Fitting a helical minibinder to a bacterial PLP-dependent lyase/thiolase

The surface covered on the target, a bacterial PLP-dependent lyase/thiolase, runs from a largely nonpolar patch beside a helix to loops that display arginines and exposed backbone. An 88-residue minibinder lays its third helix along this surface, flanked by its second and fourth. All structures here are modeled, so every effect on binding is a prediction rather than a measurement.

Target sequence: MNATLTRFPLTRPEENGPAVLWGGMYESGSLKHLTYELCLNAAPRDARGFVEISGSSTALALDLLGRRRRLPTVAVADASGRDHLTRRGFRGRVHTITSIGEAHEVCLEYERAGWYWPRQFTNPALVGYVERWAWRLLRQLRADWPGIRHLVCGFGTGATVAGLHRVFAPLGYAVVGLQARRGDPVPGWRNYALQNVGEQDLFHRYQADIPLATAAGADAPGRGALQSLVAFAHTHTHPEQVLVISHDGRPRGDLAGRSDDRPPWVRPRSPALTDRPRPLG

Starting binder, the first working design: SLVEYLKDEKNRKKVMELLNELEDLLEEMKQKAIKEGKGNYDPNEVFYIIIMKMSVQDMQYLLNQKDFEKVEKTFKDFIEYVEKVAKE

In silico complex, binder last:
Amino acid sequence: MNATLTRFPLTRPEENGPAVLWGGMYESGSLKHLTYELCLNAAPRDARGFVEISGSSTALALDLLGRRRRLPTVAVADASGRDHLTRRGFRGRVHTITSIGEAHEVCLEYERAGWYWPRQFTNPALVGYVERWAWRLLRQLRADWPGIRHLVCGFGTGATVAGLHRVFAPLGYAVVGLQARRGDPVPGWRNYALQNVGEQDLFHRYQADIPLATAAGADAPGRGALQSLVAFAHTHTHPEQVLVISHDGRPRGDLAGRSDDRPPWVRPRSPALTDRPRPLG
Amino acid sequence: SLVEYLKDEKNRKKVMELLNELEDLLEEMKQKAIKEGKGNYDPNEVFYIIIMKMSVQDMQYLLNQKDFEKVEKTFKDFIEYVEKVAKE
């Protein structure tokens, strides 16, 4: 349920459906918690705080993990991102921008003042941090879920799907990255900030466009993201061999740590991908 | 005005096609910058391209929502950003 989970929160909500990794069970509300814990452990010891272009999961992870280190966080975001962070309990400072073009110089100013800027859109080390926790996921899958042979993951920056691919694909797993179709109403899955590691186009081979609003029944963006991943898993001849990577989903009510009596795609409690478009400018 | 232009469905389809082509061009530019750097690419150069792609993707979304005023604002911000980057 929180940051001290010793095992990945995996369940099978439907008997003949995919297994789900519930990223929303981590204390900052998403899988970014795992990646940024490793990132901040590697940050300069004399950093005065953390700065990042984010109005969502990355900012929330930096905020919680930074406060544990007694360091402040600055999120650089537009008004929509600021409002989203406020609703999610963000306690850091938001440097509000009116256009995304301002963001780079703002972050550089903080960096020159001694703040650590992870650079979530371009930093290849983030893929490496994903690899590190992905090895733990592999060990748990081999031990407890030996029938899983496919991973399905939506992506925005690409760090998570890239790191999973680096660990799982050489071992014969299919790793499928999904992005929203162009102009779909939920932009959080758009492939606009892939990691600059030169290998990112490998994921397009397994990519499928999913109309997130259609998959969600047009209710809510984040609910559509999980429902779209689950719907894609059901196009597989053996959906039970698929693990859906839910970035910020939580099992509803009594489903935590259990399988099968409710669809896992009913509205997640921590809707980083569900309430509003990602802050883009 | 761009807002009035976008009220016509044929014009919206044409603009969407142009946005799709622009997104593809920006992705090609990003991949080229990464390959030419051979692991030592200029992160500022790639970052500028990513920001341009984000603006294009926002316009695609806003156009489908028929929020033409926000499409126009995002377009103006995009052009201003492109001009700023070109001066540097």

The first variant combines D24W, N64Y and D77T. In the starting binder, Asp24 forms a salt bridge with target Arg182, Asn64 hydrogen-bonds to the backbone of target Gly183, and Asp77 rests against target Ser99. The probable result is a severe impairment. No reliable bound arrangement emerges; losing the polar links may matter, but no single substitution can be blamed.

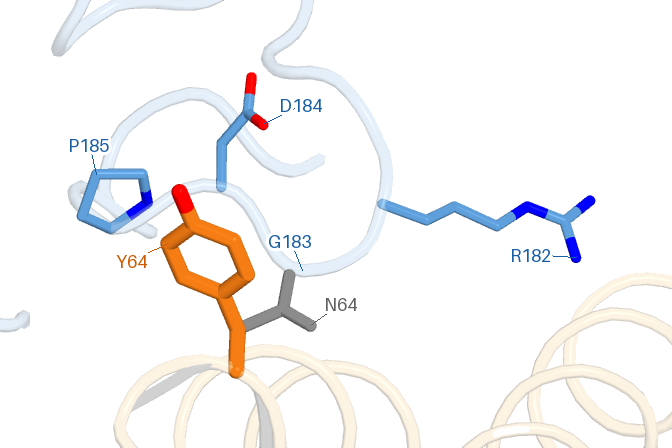
N64Y, overlaid on the earlier pose, with the old side chain gray, the new one orange and target Arg182 to Pro185 blue. Dashes in these pictures mark polar contacts in a single prediction; the description keeps to bonds found in a majority of the models.

Next come K30R and Q60Y, where binder Lys30 grazes target Leu194 and binder Gln60 lies against target Arg182. Against the working design, this pair likely loses heavily on binding. Arg30 reaches the backbone of target Gln195, and Tyr60 covers target Arg182 and Gly183, while binder Gln57 leaves target Tyr192. These contacts do not explain so large a loss.

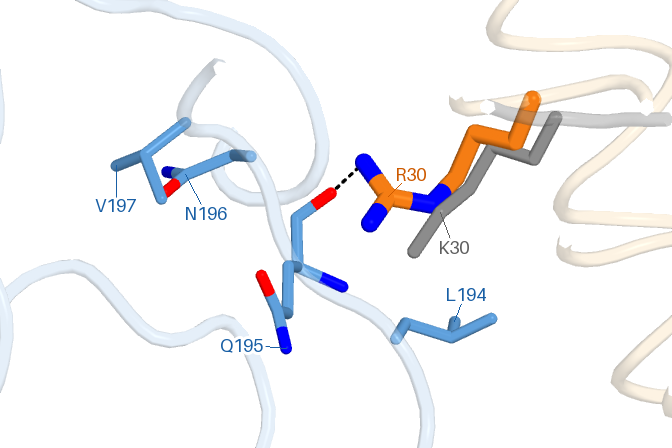
K30R beside target Leu194, Gln195, Asn196 and Val197.

K53M replaces a lysine in the third helix that hydrogen-bonds to the backbone of target Asn191. The variant shows a predicted gain in affinity and becomes the working design. Met53 only brushes target Asn191 and Tyr192, but binder Lys30 takes over the backbone bond, and Glu23 replaces Asp58 as the partner of target Arg190. Binder Asn44 loses touch with target His104. The gain may come from no longer having to strip water from a charge at position 53.

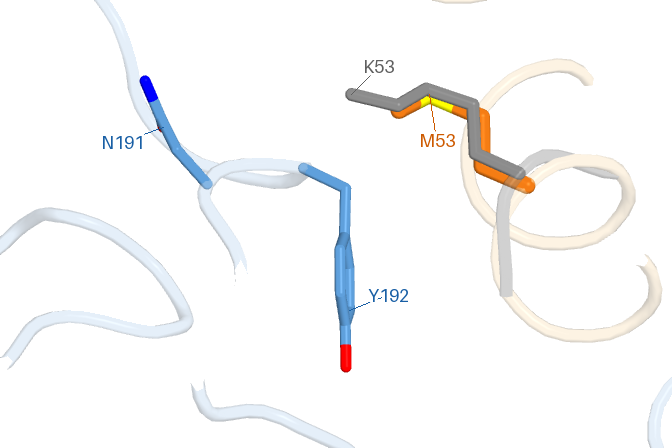
K53M beside target Asn191 and Tyr192.

Y48F, M54Q and N64E alter the tyrosine against target His104, the methionine among target Ile100, Phe121 and Tyr192, and the asparagine bonded to target Gly183. Carrying all three, the binder is expected to interact far more weakly than the working design. Its placement becomes uncertain. A polar glutamine in a hydrophobic cluster is a plausible cause, though it is not tested alone.

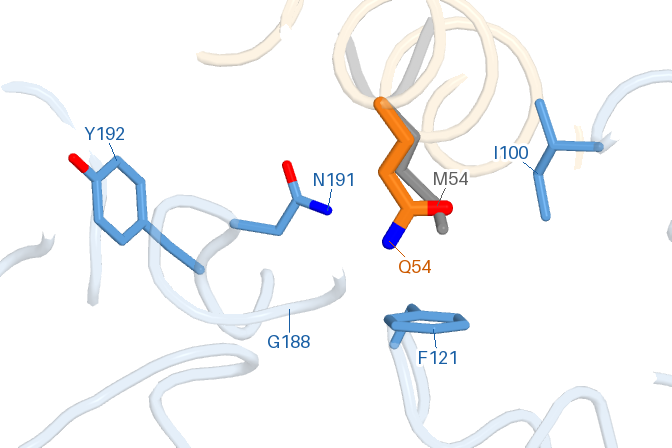
M54Q among target Ile100, Phe121 and Tyr192.

The next variant carries E27V, M53H and Q57E. Binder Glu27 and Met53 make only glancing contacts, whereas Gln57 lies against target Arg190 and hydrogen-bonds to target Tyr192. Introduced together, the substitutions are predicted to impair binding. Val27 has no stable partner, His53 and Glu57 bond to the backbone of target Asn191, and Glu57 pairs with target Arg190. The new polar interactions may not repay the cost of shedding water.

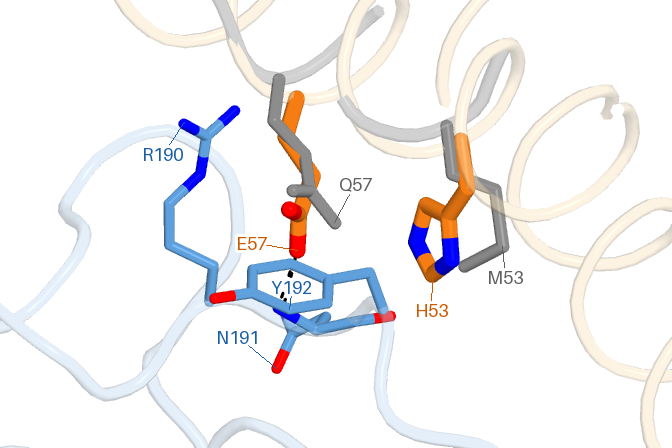
Q57E and M53H beside target Arg190, Asn191 and Tyr192.

Y41F removes the hydroxyl from a binder loop tyrosine that hydrogen-bonds to the backbone of target Thr122. The modeled hold on the target becomes much looser, with no dependable complex to inspect. Because the ring is retained and nothing else is substituted, the hydroxyl's bond appears to be an important anchor.

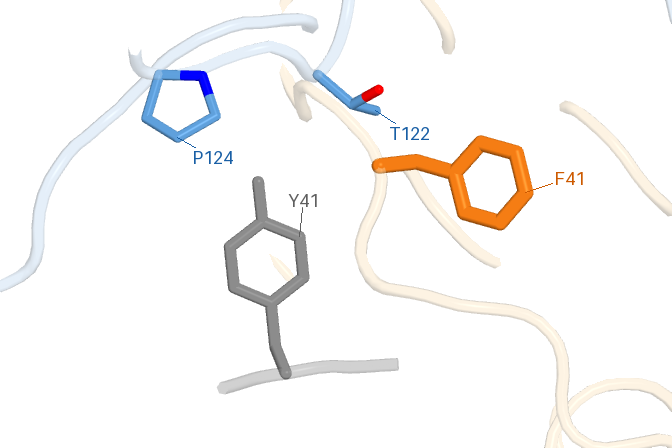
Y41F, overlaid on the earlier pose, near target Thr122 and Pro124.

E27Q, M54I and D77N change a glutamate skirting target Asn191 and Gln200, the methionine in the hydrophobic cluster, and the aspartate on target Ser99. The set is a probable wash and is not kept. Ile54 still meets target Ile100 and Phe121, though not Tyr192, Asn77 stays on target Ser99, and Gln27 finds no lasting contact. Position 54 seems able to accept another nonpolar shape.

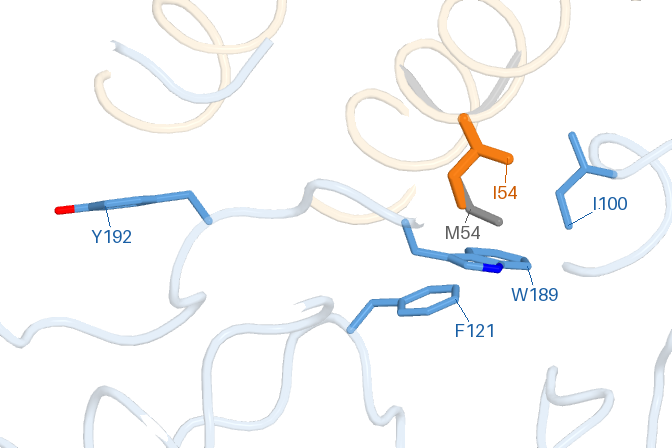
M54I among target Ile100, Phe121, Trp189 and Tyr192.

F47L and S55F both lie in the third helix, where Phe47 contacts target Ile53, His104 and Trp117, and Ser55 scarcely reaches target Ile100. Against the working design, the pair likely wins on binding, and it is carried forward. Leu47 sits against target His104, Trp117 and Phe121, Phe55 covers target Ile100 and Gly101, and binder Asn44 regains target His104. Fuller coverage of the nonpolar patch is a reasonable explanation, with each substitution's share unknown.

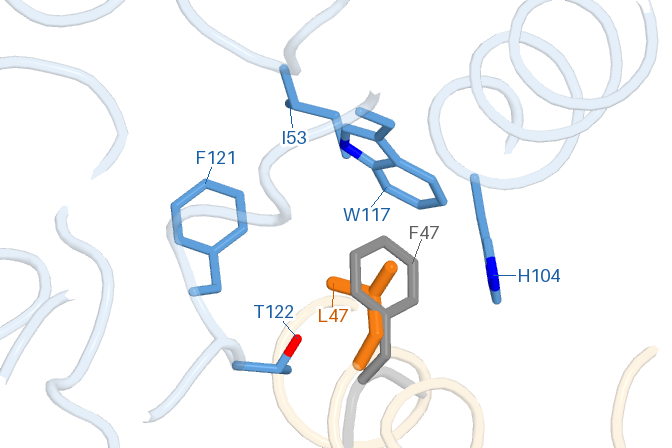
F47L among target Ile53, His104, Trp117 and Phe121.

N44D, Y48K and Y61V replace two neighbors of target His104 and a tyrosine lying on target Asp184 and Pro185. The variant gives a computed gain in affinity, and all three enter the working design. Asp44 keeps the hydrogen bond to target His104 and adds a salt bridge to target Arg119. Lys48 still touches that histidine, and Val61 fits against target Gly183 and Pro185. The new charge pair may help, although its effect is not isolated.

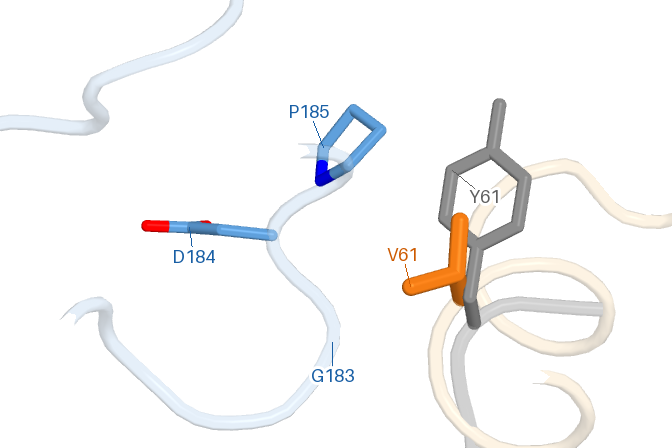
Y61V beside target Gly183, Asp184 and Pro185.

Q31A shortens a glutamine in the second helix that lightly touches target Leu194. With it, the predicted interaction roughly matches that of the working design, which stays unchanged. Ala31 just reaches target Val197, and binder Glu27 pairs with target Arg205. The glutamine apparently contributes little.

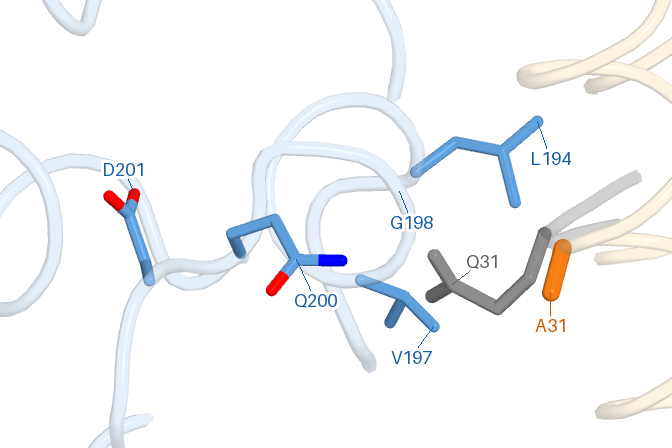
Q31A near target Leu194 and Val197.

Y81H replaces a tyrosine in the fourth helix that rests on target Gly101. In this binder, the substitution is expected to impair binding. His81 bonds to that glycine's backbone and touches target Glu102, but binder Phe55 gives up target Ile100 and Gly101 to binder Phe78. The added hydrogen bond may not compensate for the disturbed packing.

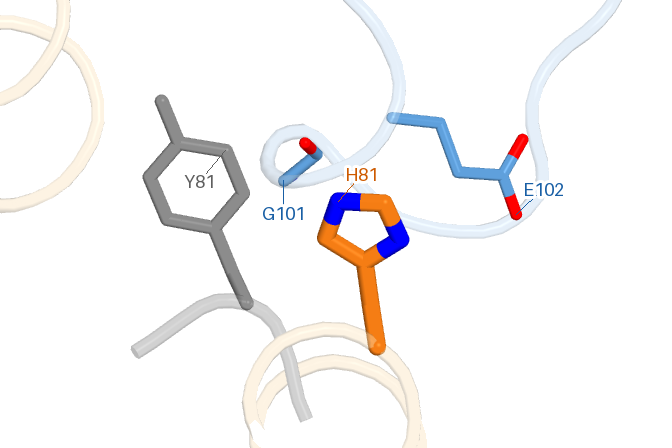
Y81H beside target Gly101 and Glu102, with the old binder overlaid on the new pose.

I51H and Q57E change an isoleucine against target Ile100 and His104 and a glutamine bonded to the backbone of target Arg190. The predicted effect is a far looser hold. Both new side chains keep the same neighbors, but the backbone bond disappears, as does binder Asp77's contact with target Ser99. Either that lost bond or a polar ring in the nonpolar patch could be responsible.

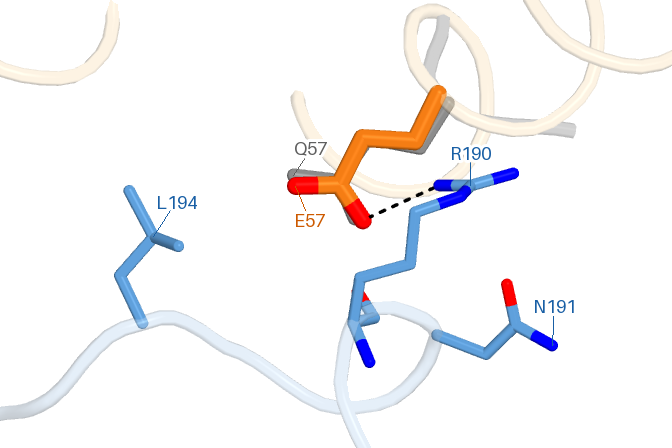
Q57E near target Arg190, Asn191 and Leu194.

Y41F, Q57V and V61Y affect the residues bonded to the target backbone at Thr122 and Arg190, along with the valine on target Gly183 and Pro185. A large impairment is probable, and the binder cannot be placed with confidence. Y41F has a similar effect by itself, so little can be concluded about its companions.

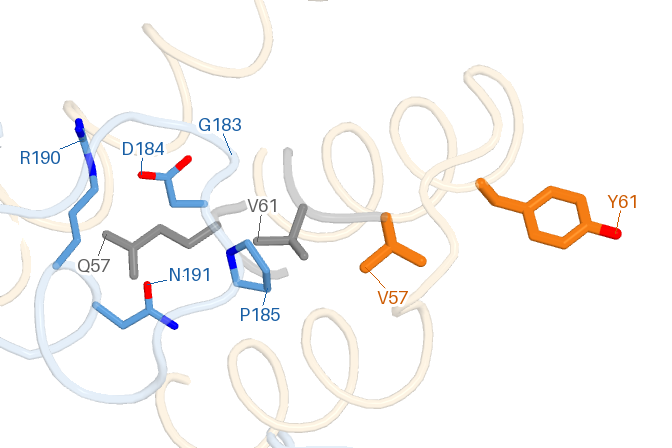
V61Y and Q57V, overlaid on the earlier pose, near target Gly183, Pro185 and Arg190.

E27Y puts an aromatic ring where the second helix's glutamate grazes target Leu194. It likely ties with the working design on binding and is not retained. Tyr27 merely skims target Asn191, presumably burying too little surface to matter.

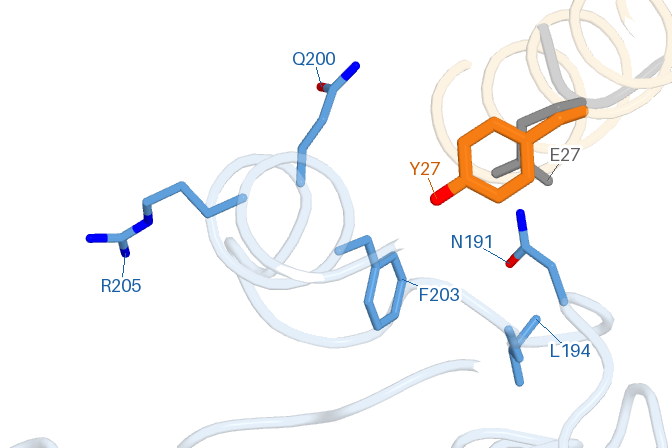
E27Y near target Asn191, Leu194 and Arg205.

E23D, Q31N and Y81F alter a glutamate paired with target Arg182, the glutamine near target Leu194 and the tyrosine on target Gly101. Computed affinity is essentially unchanged, and the working design stands. Asp23 loses the salt bridge, Asn31 brushes target Asn196, and Phe81 stays on the glycine. That bridge and the tyrosine's hydroxyl seem dispensable, although a new pairing of binder Glu27 with target Arg205 may mask a cost.

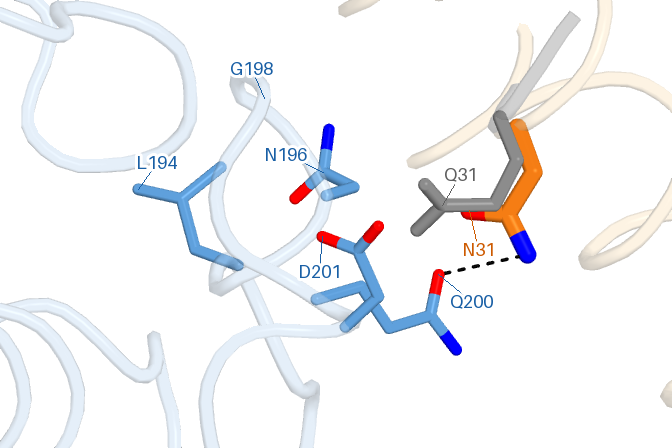
Q31N near target Leu194 and Asn196.

E27D shortens the glutamate at the edge of target Leu194. Carrying it, the binder is predicted to hold about as well as the working design, which keeps Glu27. Asp27 makes no persistent contact, consistent with a peripheral position.

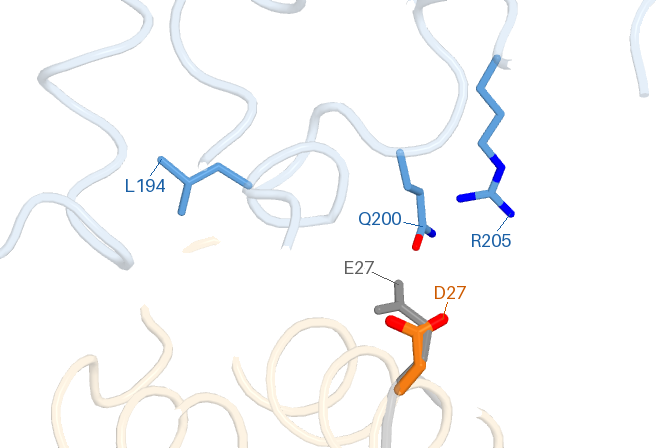
E27D near target Leu194, Gln200 and Arg205.

The best design overall carries N44D, F47L, Y48K, K53M, S55F and Y61V. Its interface is modeled with confidence, and it is predicted to bind far better than the starting binder.

Final sequence: SLVEYLKDEKNRKKVMELLNELEDLLEEMKQKAIKEGKGNYDPDEVLKIIIMMMFVQDMQVLLNQKDFEKVEKTFKDFIEYVEKVAKE

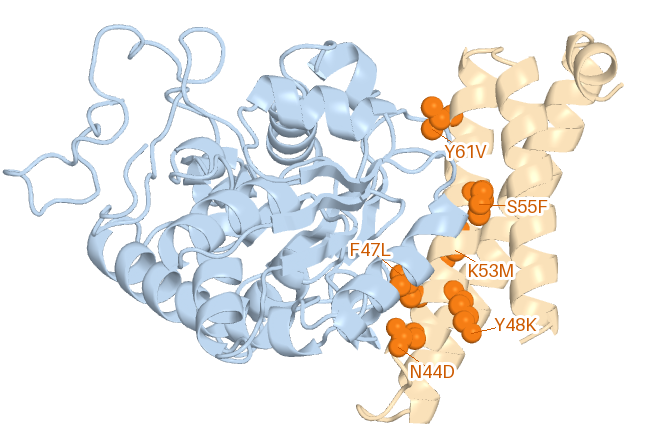
The final complex, with the target pale blue, the binder pale orange and the substituted side chains as orange spheres.

The predictions favor a nonpolar face on the binder's third helix, with Leu47, Ile50, Ile51, Met54 and Phe55 covering the patch around target Ile100, His104 and Phe121. Beside it, they prefer methionine to lysine at binder position 53 and accept tyrosine or phenylalanine at 81. Polar links surround this core. The best supported runs from binder Tyr41 to the backbone of target Thr122. The favored design also bonds Gln57 and Asn64 to target loop backbone, sets Val61 against target Pro185, and pairs Asp44 and Asp24 with target Arg119 and Arg182, respectively.

The predictions argue against removing the Tyr41 hydroxyl or placing histidine at binder position 81. On the less direct evidence of combined substitutions, they also discourage polar residues at 51 and 54, glutamate at 57, and K30R with Q60Y. Binder positions 27 and 31 appear tolerant but offer little, and an extra hydrogen bond is not in itself a sign of better predicted binding.